# Fitting an antibody to the charged and greasy face of an acyl carrier protein

The target here, an acyl carrier protein from Gammaproteobacteria, presents a mixed chemical problem. Its mostly helical binding site sets acidic side chains beside hydrophobic ones, with a lysine and an arginine among them. A binder has to cover the greasy parts without stripping water from charges it cannot pair.

Target sequence: MSNIHDLKSFIVEEFIPDTHQDEISDDLELIKSGILDSLSVLKLVAFIEDRYDIALDPSEIDPDNLNSIRAIDALISKKLEQSSVV

Starting antibody Fv: VH: EVQLVESGGGLVQPGGSLRLSCAASGFFSSIIKMSWVRQAPGKGLEWVATIRIYRDETYYLDSVKGRFTISRDSSKNTLYLQMNSLRAEDTAVYYCAPKVRFGLDYWGQGTLVTVSS VL: DIQMTQSPSSLSASVGDRVTITCKASQNVNSRLAWYQQKPGKAPKTLIYLASILDTGVPSRFSGSGSGTDFTLTISSLQPEDFATYFCLQARNYPWTFGQGTKVEIK

Structure prediction before any mutation:
């Protein structure tokens, strides 16, 4: 099941509350556009880890993995797949 | 106003049982985890157990696993700790510590559990 | 298990002093580190979560910094009401673990 709805809802509620989630592309740049600053990235990582019960390594906490909803969804799916194998 | 009320503590003999309760109200953000943390007299803080609100997954300190059961009543926003086979080293003040988004904790006033012959 | 080591175990300082308490994790905890204040006979109170975010109503003289394994709580100008014991907590990995505490005494 896609995590995109959960992620859009969180980002709208927390960072851009005057925007409807229907107005947000899955490919919207979150970090490079300046929507998320460094504190916002900390909050995003905490949300992901708590909501999905996964642990993100420091190497995974970077713009390439976190710069769009699509990239975040792919990262979550990858981490969940690794957990089910173990 | 956030309010947390623990109850159910008391004096019990070794091998006995107690059930702690924590009623939570007044939260603006959704609670994502609820925990019990204990503090033996004159000692530091020790995490005991956590229940995740999403899917009710539970986690325990190794020394209490199999003896303690954390649970909740979602309709009442109430947390429980069933403590069985109590030992002297379980003597402590037990705090209810809900966690909201980003890891912010709230703390109740605690309820004392004394395990003694 | 991740061990949390606080330094110092206790300290004495004067009103107005800058106080620094450190917390070292045996393994990476990212920024999943919180700081608590506990006064004698009272429940702990959250000061800082996510390593650096002050809880609402916490005076701005408190600040937190660090990530990974090394974390610092700073009180920029110690006040009489800051007499307390301070604890850190990592909540990244189960079991969650606290530091042993730092007792701050006011001269």
């Amino acid at each position: 099941m896609s995590n995109i709805h959960d992620l859009k809802s969180f980002i709208v509620e927390e960072f851009i509350p005057d925007t409807h989630q229907d107005e947000i592309s899955d490919d919207l740049e979150l970090i490079k556009s300046g929507i998320l600053d460094s504190l916002s990235v900390l909050k995003l990582v905490a949300f992901i880890e708590d909501r999905y019960d996964i642990a993100l390594d420091p190497s995974e906490i970077d713009p390439d993995n976190l710069n769009s909803i699509r990239a975040i969804d792919a990262l979550i799916s990858k981490k969940l797949e690794q957990s089910s194998v173990v | 106003e956030v309010q947390l009320v623990e109850s159910g503590g008391g004096l019990v003999q070794p091998g006995g049982s107690l059930r702690l309760s924590c009623a939570a109200s007044g939260f603006f953000s959704s609670i994502i985890k609820m925990s019990w943390v204990r503090q033996a007299p004159g000692k530091g803080l020790e995490w005991v157990a956590t229940i995740r609100i999403y899917r009710d997954e539970t986690y325990y300190l190794d020394s209490v696993k199999g003896r303690f059961t954390i649970s909740r009543d979602s309709s009442k926003n109430t947390l429980y700790l069933q403590m069985n086979s109590l030992r002297a080293e379980d003597t402590a003040v037990y705090y209810c510590a809900p966690k909201v988004r980003f890891g912010l904790d709230y703390w109740g006033q605690g309820t004392l559990v004394t395990v003694s012959s | 298990d991740i061990q949390m080591t606080q330094s110092p175990s206790s300290l004495s300082a004067s009103v107005g002093d800058r106080v620094t308490i450190t917390c070292k994790a045996s393994q990476n905890v990212n920024s999943r580190l919180a700081w608590y204040q506990q006064k004698p006979g009272k429940a702990p109170k959250t000061l800082i979560y996510l390593a650096s975010i002050l809880d609402t109503g916490v005076p701005s003289r408190f600040s937190g910094s660090g990530s990974g394994t090394d974390f610092t709580l700073t009180i920029s100008s110690l006040q009489p009401e800051d007499f307390a014991t301070y604890f850190c907590l990592q909540a990244r990995n189960y079991p969650w673990t606290f530091g042993q505490g730092t007792k701050v005494e006011i001269k």

Every structure and outcome below was computed, and none comes from a binding experiment. Residues are numbered sequentially along each chain, not by an antibody scheme. At each step, a script mutated the running best, which was initially the starting design.

## Step 1: heavy R52K

Heavy R52, in CDR-H2, hydrogen-bonded to the backbone of target D50 and R51 and lay against D53. For this binder, R52K was predicted to hinder binding, and it was dropped. The model could not place the variant reliably. Lysine keeps the charge but lacks arginine's broad hydrogen-bonding group, which may have mattered in this arrangement of the loop.

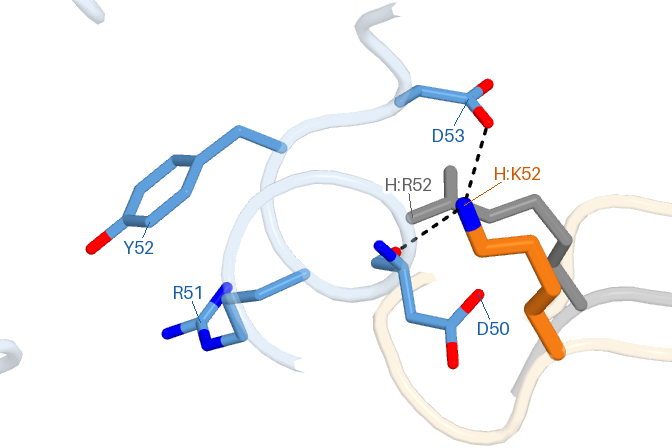
Heavy R52K near target D50, R51, Y52 and D53, with the old side chain gray, the new one orange and target residues blue. These views use one predicted model apiece and draw its polar contacts as dashes; only those that persist from model to model count as bonds in the text.

## Step 2: heavy Y54S/F102R

Heavy Y54 rested on target R51, while heavy F102, in CDR-H3, packed against target F10, E14 and K43. The pair probably impaired binding severely and was discarded. No trustworthy pose emerged. Serine offers little packing surface, and arginine might be repelled by target K43, but neither change was isolated.

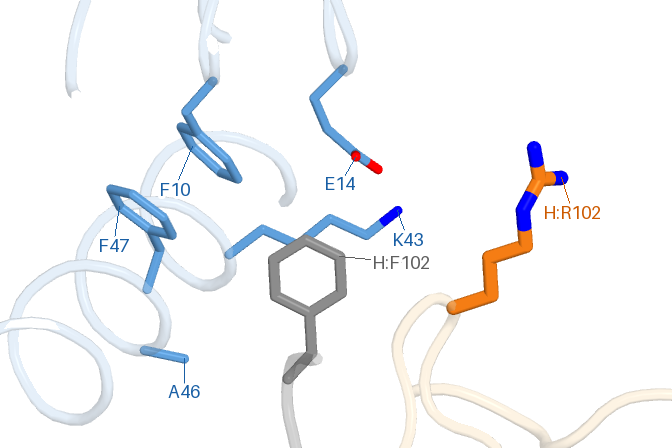
Heavy F102R overlaid on the earlier pose, beside target F10, E14, K43, A46 and F47.

## Step 3: heavy R52F and light R32N

Heavy R52 held the target backbone at D50 and R51. Light R32, in CDR-L1, touched target A46 and formed salt bridges with E49 and D50. The binder bearing both mutations fell far behind the running best in the prediction. Its position on the target was uncertain, plausibly because it had shed positive charge facing an acidic patch.

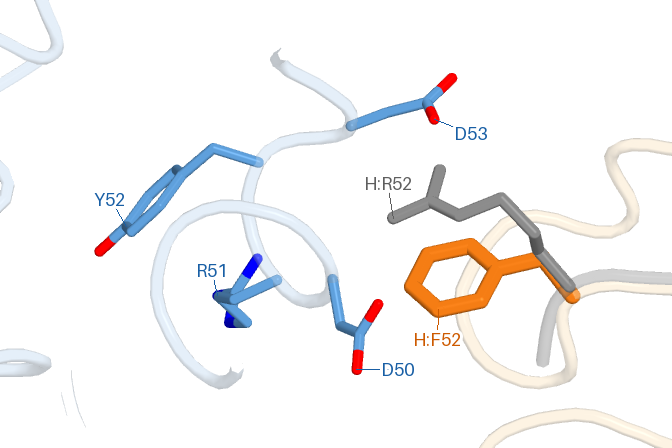
Heavy R52F superimposed on the earlier pose, near target D50, R51, Y52 and D53.

## Step 4: heavy I32K and light L50F/I53W

Heavy I32, in CDR-H1, leaned on target D50. In CDR-L2, light L50 covered target L42, K43 and A46, and light I53 met L39 and K43. For this binder, the combination was expected to hinder binding greatly. No dependable complex resulted. The aromatic rings may have been too bulky against the helix, though the lysine could also be responsible.

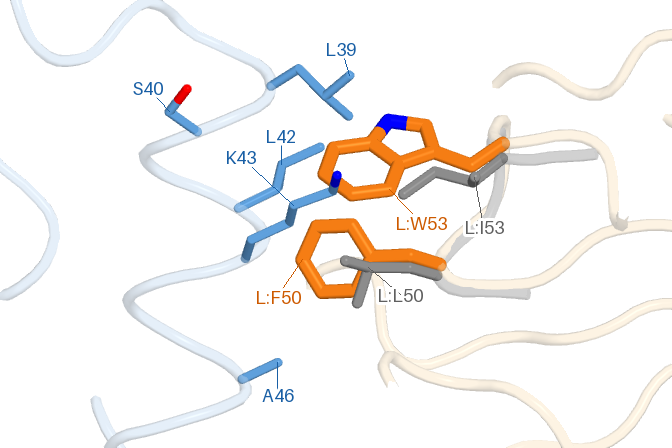
Light L50F/I53W on the earlier pose, with target L39, S40, L42, K43 and A46.

## Step 5: heavy I32F/Y59K and light R92N

Heavy I32 contacted target D50, heavy Y59 hydrogen-bonded to target D53, and light R92 bonded to the backbone of target L56. These mutations probably weakened binding a great deal. With several contacts disturbed and no settled pose to inspect, the cause remained unclear.

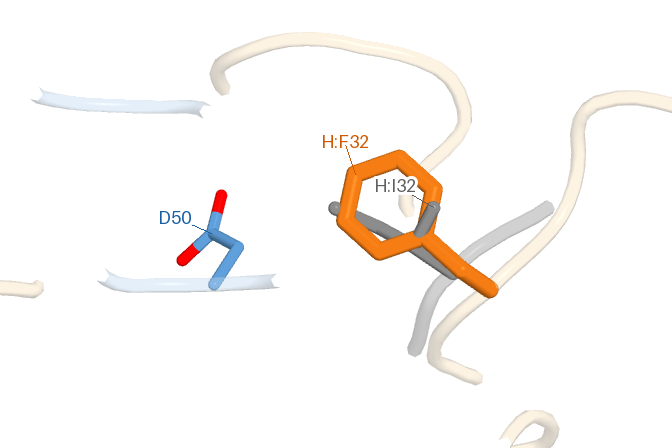
Heavy I32F laid onto the earlier pose beside target D50.

## Step 6: heavy Y54R and light A91S

Heavy Y54 packed on target R51, whereas light A91, in CDR-L3, had no consistent target contact. The binder bearing these mutations was predicted to outperform the running best, and both were carried forward.

Light S91 made no steady contact either, and heavy R54 sat near the like charge of target R51, hardly an obvious gain. Elsewhere, heavy R52 gained a salt bridge to target D53 and lost its bond to the R51 backbone, heavy Y59 released D53, and light R32 bonded to the target A46 backbone. That reshuffling may explain the benefit, which cannot be assigned to either mutation alone.

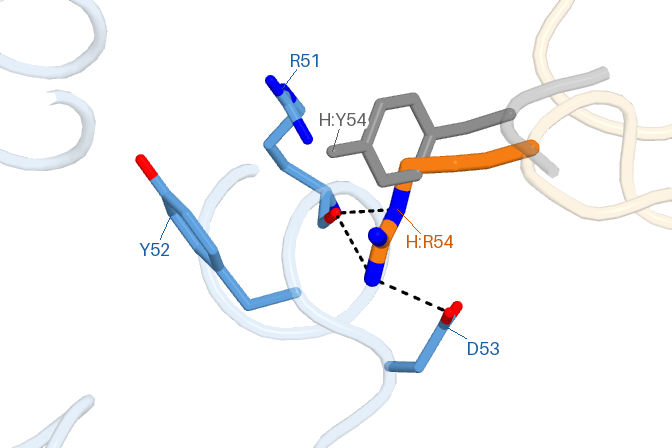
Heavy Y54R beside target R51, Y52 and D53.

## Step 7: heavy K33R/F102W and light R32Y

Heavy K33 paired with target D50, and heavy F102 lay against target F10, E14 and K43. Light R32 engaged target A46, E49 and D50. For this binder, the trio was predicted to hinder binding badly, and the model found no convincing placement. Tyrosine cannot replace arginine's salt bridges, and the larger heavy-chain residues may have added crowding.

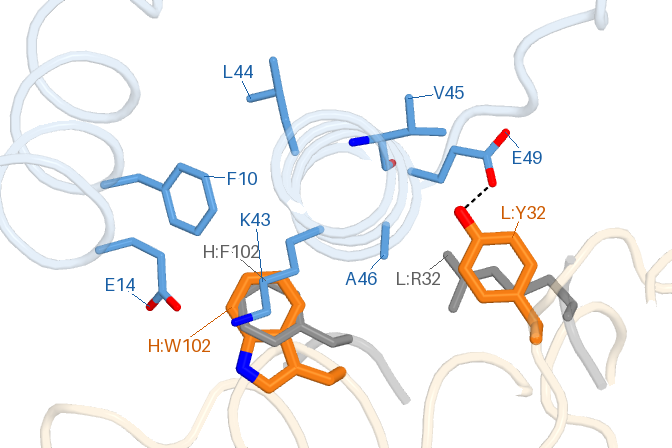
Heavy F102W and light R32Y with target F10, E14, K43, L44, V45, A46 and E49.

## Step 8: light N30Y

Light N30, in CDR-L1, hydrogen-bonded to the backbone of target L56. N30Y probably impaired binding sharply and was not kept. The tyrosine packed on target P58 instead. In these surroundings, ring packing apparently did not repay the lost hydrogen bond.

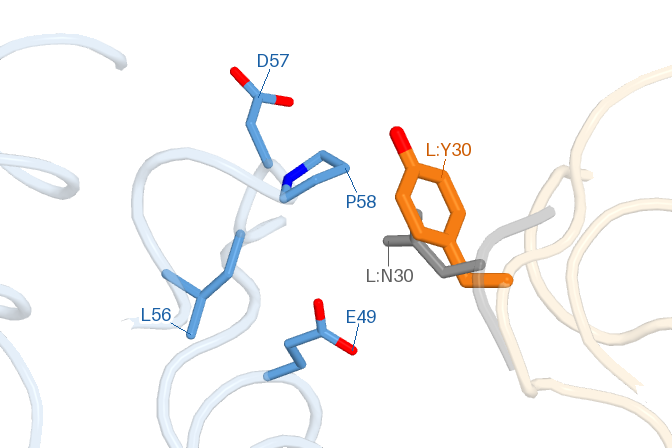
Light N30Y near target E49, L56, D57 and P58.

## Step 9: heavy G103L

Heavy G103, in CDR-H3, only grazed target D50. The binder bearing G103L trailed the running best by a wide predicted margin and had no reliable pose. So faint a contact explains little. Glycine permits tight packing and unusual backbone angles, so leucine may have distorted the loop.

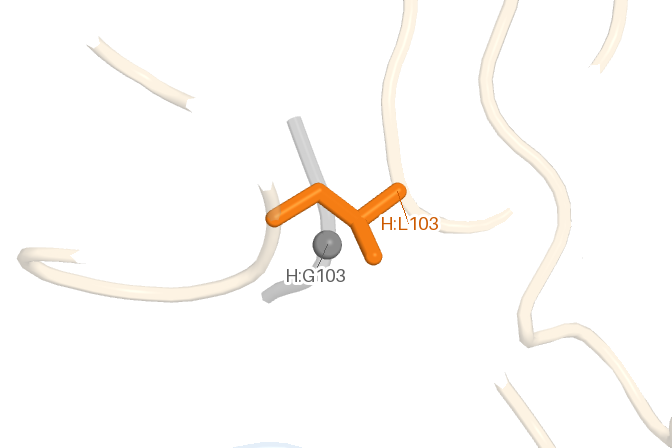
Heavy G103L, with no target residue close enough to be drawn.

## Step 10: heavy F102Y

Heavy F102 sat against target F10, E14 and K43. For this binder, F102Y was computed to hinder binding strongly, leaving the docking uncertain. Tyrosine adds only a hydroxyl, so there may have been no room, or no hydrogen-bond partner, at the tip of the ring.

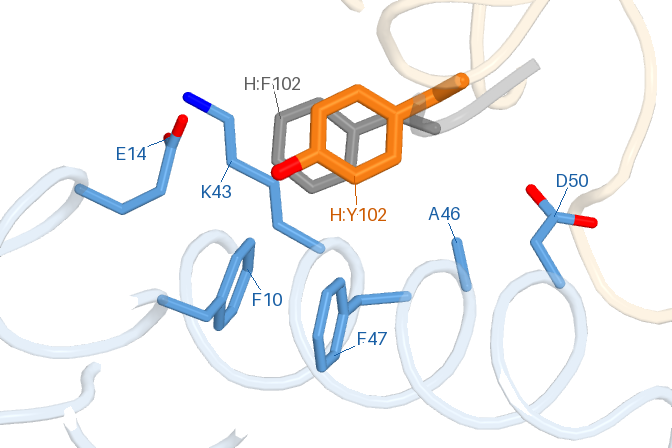
Heavy F102Y among target F10, E14, K43, A46, F47 and D50.

## Step 11: heavy E57P/R101G and light L50W

Heavy E57 lay near the like charge of target D53. Heavy R101 packed on target F10 and paired with E13, while light L50 covered target L42, K43 and A46. The set probably impaired binding substantially, and no credible pose was found. Any relief from removing the glutamate may have been swamped by the missing arginine, a bulky tryptophan or proline's backbone constraint.

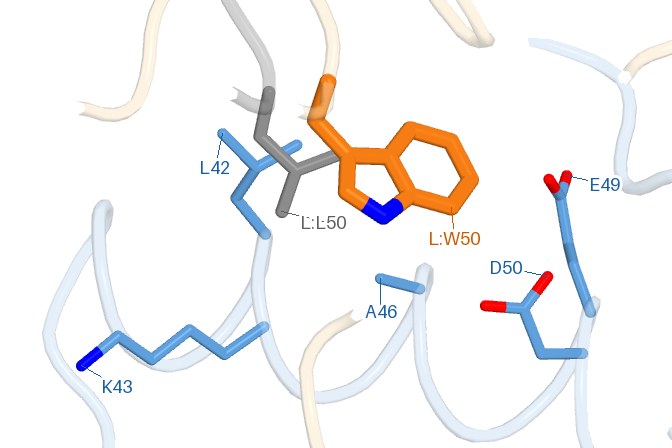
Light L50W against target L42, K43, A46, E49 and D50.

## Step 12: heavy R101S and light S31D

Heavy R101 engaged target F10 and E13, and light S31 brushed target L42. The binder bearing both mutations was predicted to do much worse than the running best and could not be placed with confidence. Serine gives up the salt bridge and aspartate brings a charge toward a hydrophobic spot, so either could have hurt.

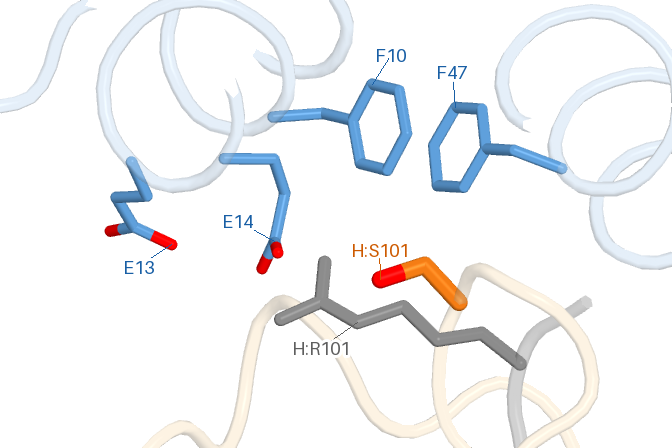
Heavy R101S near target F10, E13, E14 and F47.

## Step 13: heavy R52K

Heavy R52 now packed on target D53 and formed a salt bridge with it. For this binder, R52K was predicted to help binding, and it joined the running best.

Lysine kept the salt bridge. The same mutation had fared worse in step 1, when arginine was holding the target backbone. Once the job had become charge pairing, lysine apparently sufficed, although the contacts do not show why it did better.

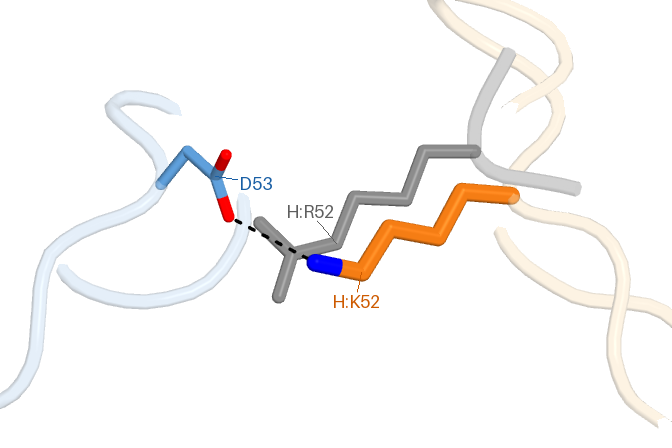
Heavy R52K beside target D53.

## Step 14: heavy I32H and light N30H

Heavy I32 rested on target D50, and light N30 bonded to the target L56 backbone. The two histidines probably impaired binding considerably, and no well-defined complex emerged. A rigid ring may reproduce neither isoleucine's shape nor asparagine's bonding geometry.

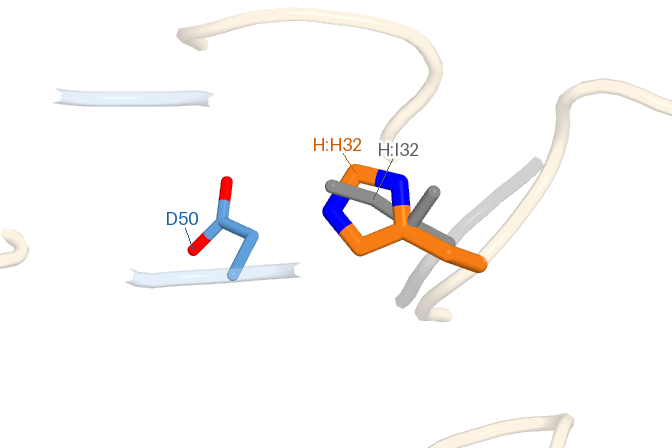
Heavy I32H overlaid on the earlier pose at target D50.

## Step 15: heavy F102N and light N30Y/S31M

Heavy F102 packed on target F10, E14 and K43. Light N30 held the target L56 backbone, and light S31 skimmed target L42. The binder bearing these mutations outperformed the running best in the prediction, and all three were kept.

Heavy N102 still touched target F10 and E14, left K43, and added a hydrogen bond to E14. Light M31 packed on target V45 and A46, while light Y30 hardly reached P58. Heavy S29 gained a hydrogen bond to target E13, and heavy R54 settled against target R51. Heavy R101 bonded to the target S9 backbone but gave up a salt bridge to E14.

A small amide plausibly suits the edge of a carboxylate, and methionine a hydrophobic helix face. Since N30Y alone was costly in step 8, its companions may have compensated for it.

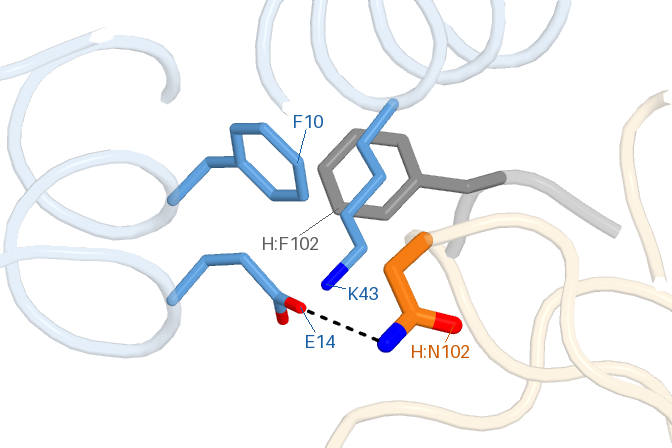
Heavy F102N with target F10, E14 and K43, the old binder laid onto the new pose.

## Step 16: heavy I32K/R55N and light L50T

Heavy I32 contacted target D50, heavy R55 lightly touched target D53, and light L50 lay across target L42, K43 and A46. For this binder, the changes were expected to hinder binding severely. The pose was unresolved. Threonine may cover too little of the helix, but the heavy-chain mutations could equally be at fault.

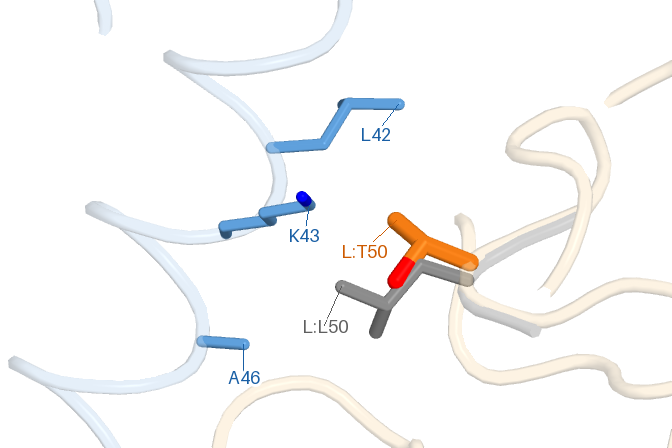
Light L50T superimposed on the earlier pose, near target L42, K43 and A46.

## Step 17: heavy R54T and light S52L/I53W

By now heavy R54 packed on target R51 despite their like charges, bonded to its backbone and formed a salt bridge with D53. Light S52 grazed target L39 and L42, and light I53 packed on L39, L42 and K43. The mutations probably impaired binding greatly.

Heavy T54 scarcely met target R51, light L52 only brushed target L42, and light W53 lost target L39. Heavy K33 picked up target D53 and heavy I32 reached R51, while light M31 shifted from target V45 to L42. Heavy R101 and light R32 also lost their bonds to the target backbone, suggesting a poorer fit across the interface.

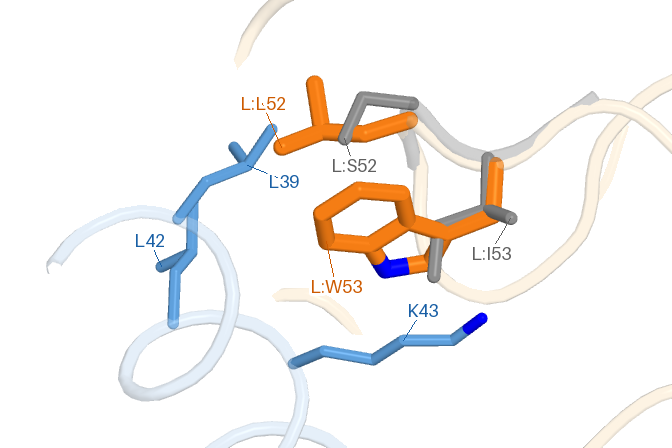
Light S52L/I53W with target L39, L42 and K43, the old binder laid onto the new pose.

## Step 18: heavy R54K and light R32Y/Y49E

Heavy R54 engaged target R51 and D53, and light R32 held target A46, E49 and D50. Light Y49, a framework residue, packed on target K43. The binder bearing this set was predicted to fall well short of the running best, with no secure pose. Glutamate might have paired with target K43, but that prospect apparently did not offset replacing the arginines and the tyrosine ring.

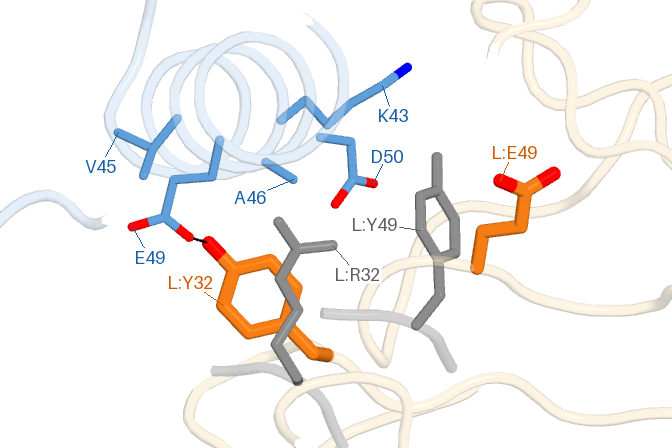
Light R32Y/Y49E near target K43, V45, A46, E49 and D50.

## The resulting design

The best design came from step 15 and carried heavy R52K/Y54R/F102N and light N30Y/S31M/A91S. It was predicted to bind far better than the start, with a confidently modelled interface.

Final sequence: VH: EVQLVESGGGLVQPGGSLRLSCAASGFFSSIIKMSWVRQAPGKGLEWVATIKIRRDETYYLDSVKGRFTISRDSSKNTLYLQMNSLRAEDTAVYYCAPKVRNGLDYWGQGTLVTVSS VL: DIQMTQSPSSLSASVGDRVTITCKASQNVYMRLAWYQQKPGKAPKTLIYLASILDTGVPSRFSGSGSGTDFTLTISSLQPEDFATYFCLQSRNYPWTFGQGTKVEIK

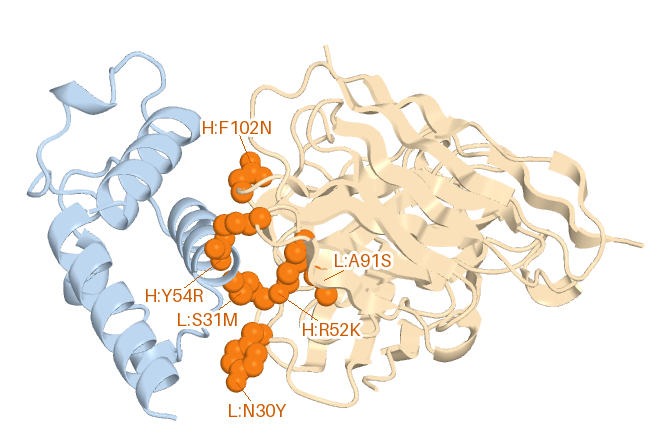
The final complex, with the target pale blue, the binder pale orange and side chains that differ from the start as orange spheres.

## What this target wants from a binder

The predictions favor positive side chains aimed at the target's acids: heavy K33 at D50, light R32 at E49 and D50, heavy K52 and R54 at D53, and heavy R101 at E13. These arginines also pack and bond to the target backbone, so charge is only part of their role. Small polar residues, heavy S29 and N102, supply hydrogen bonds to target E13 and E14.

Along the helix from target L39 to A46, the models favor medium-sized hydrophobic residues at light M31, L50 and I53, with light Y49 against target K43. Heavy I32 at target D50 also appears worth keeping.

The predictions argue against larger side chains at heavy 102, leucine at heavy G103, aromatics at light 50 and 53, and removing the charge of light R32 or heavy R101. Of these warnings, only heavy F102Y and G103L rest on single mutations. Context matters too: lysine at heavy 52 was favored only after that position had paired with target D53, and tyrosine at light 30 was accepted only alongside other changes.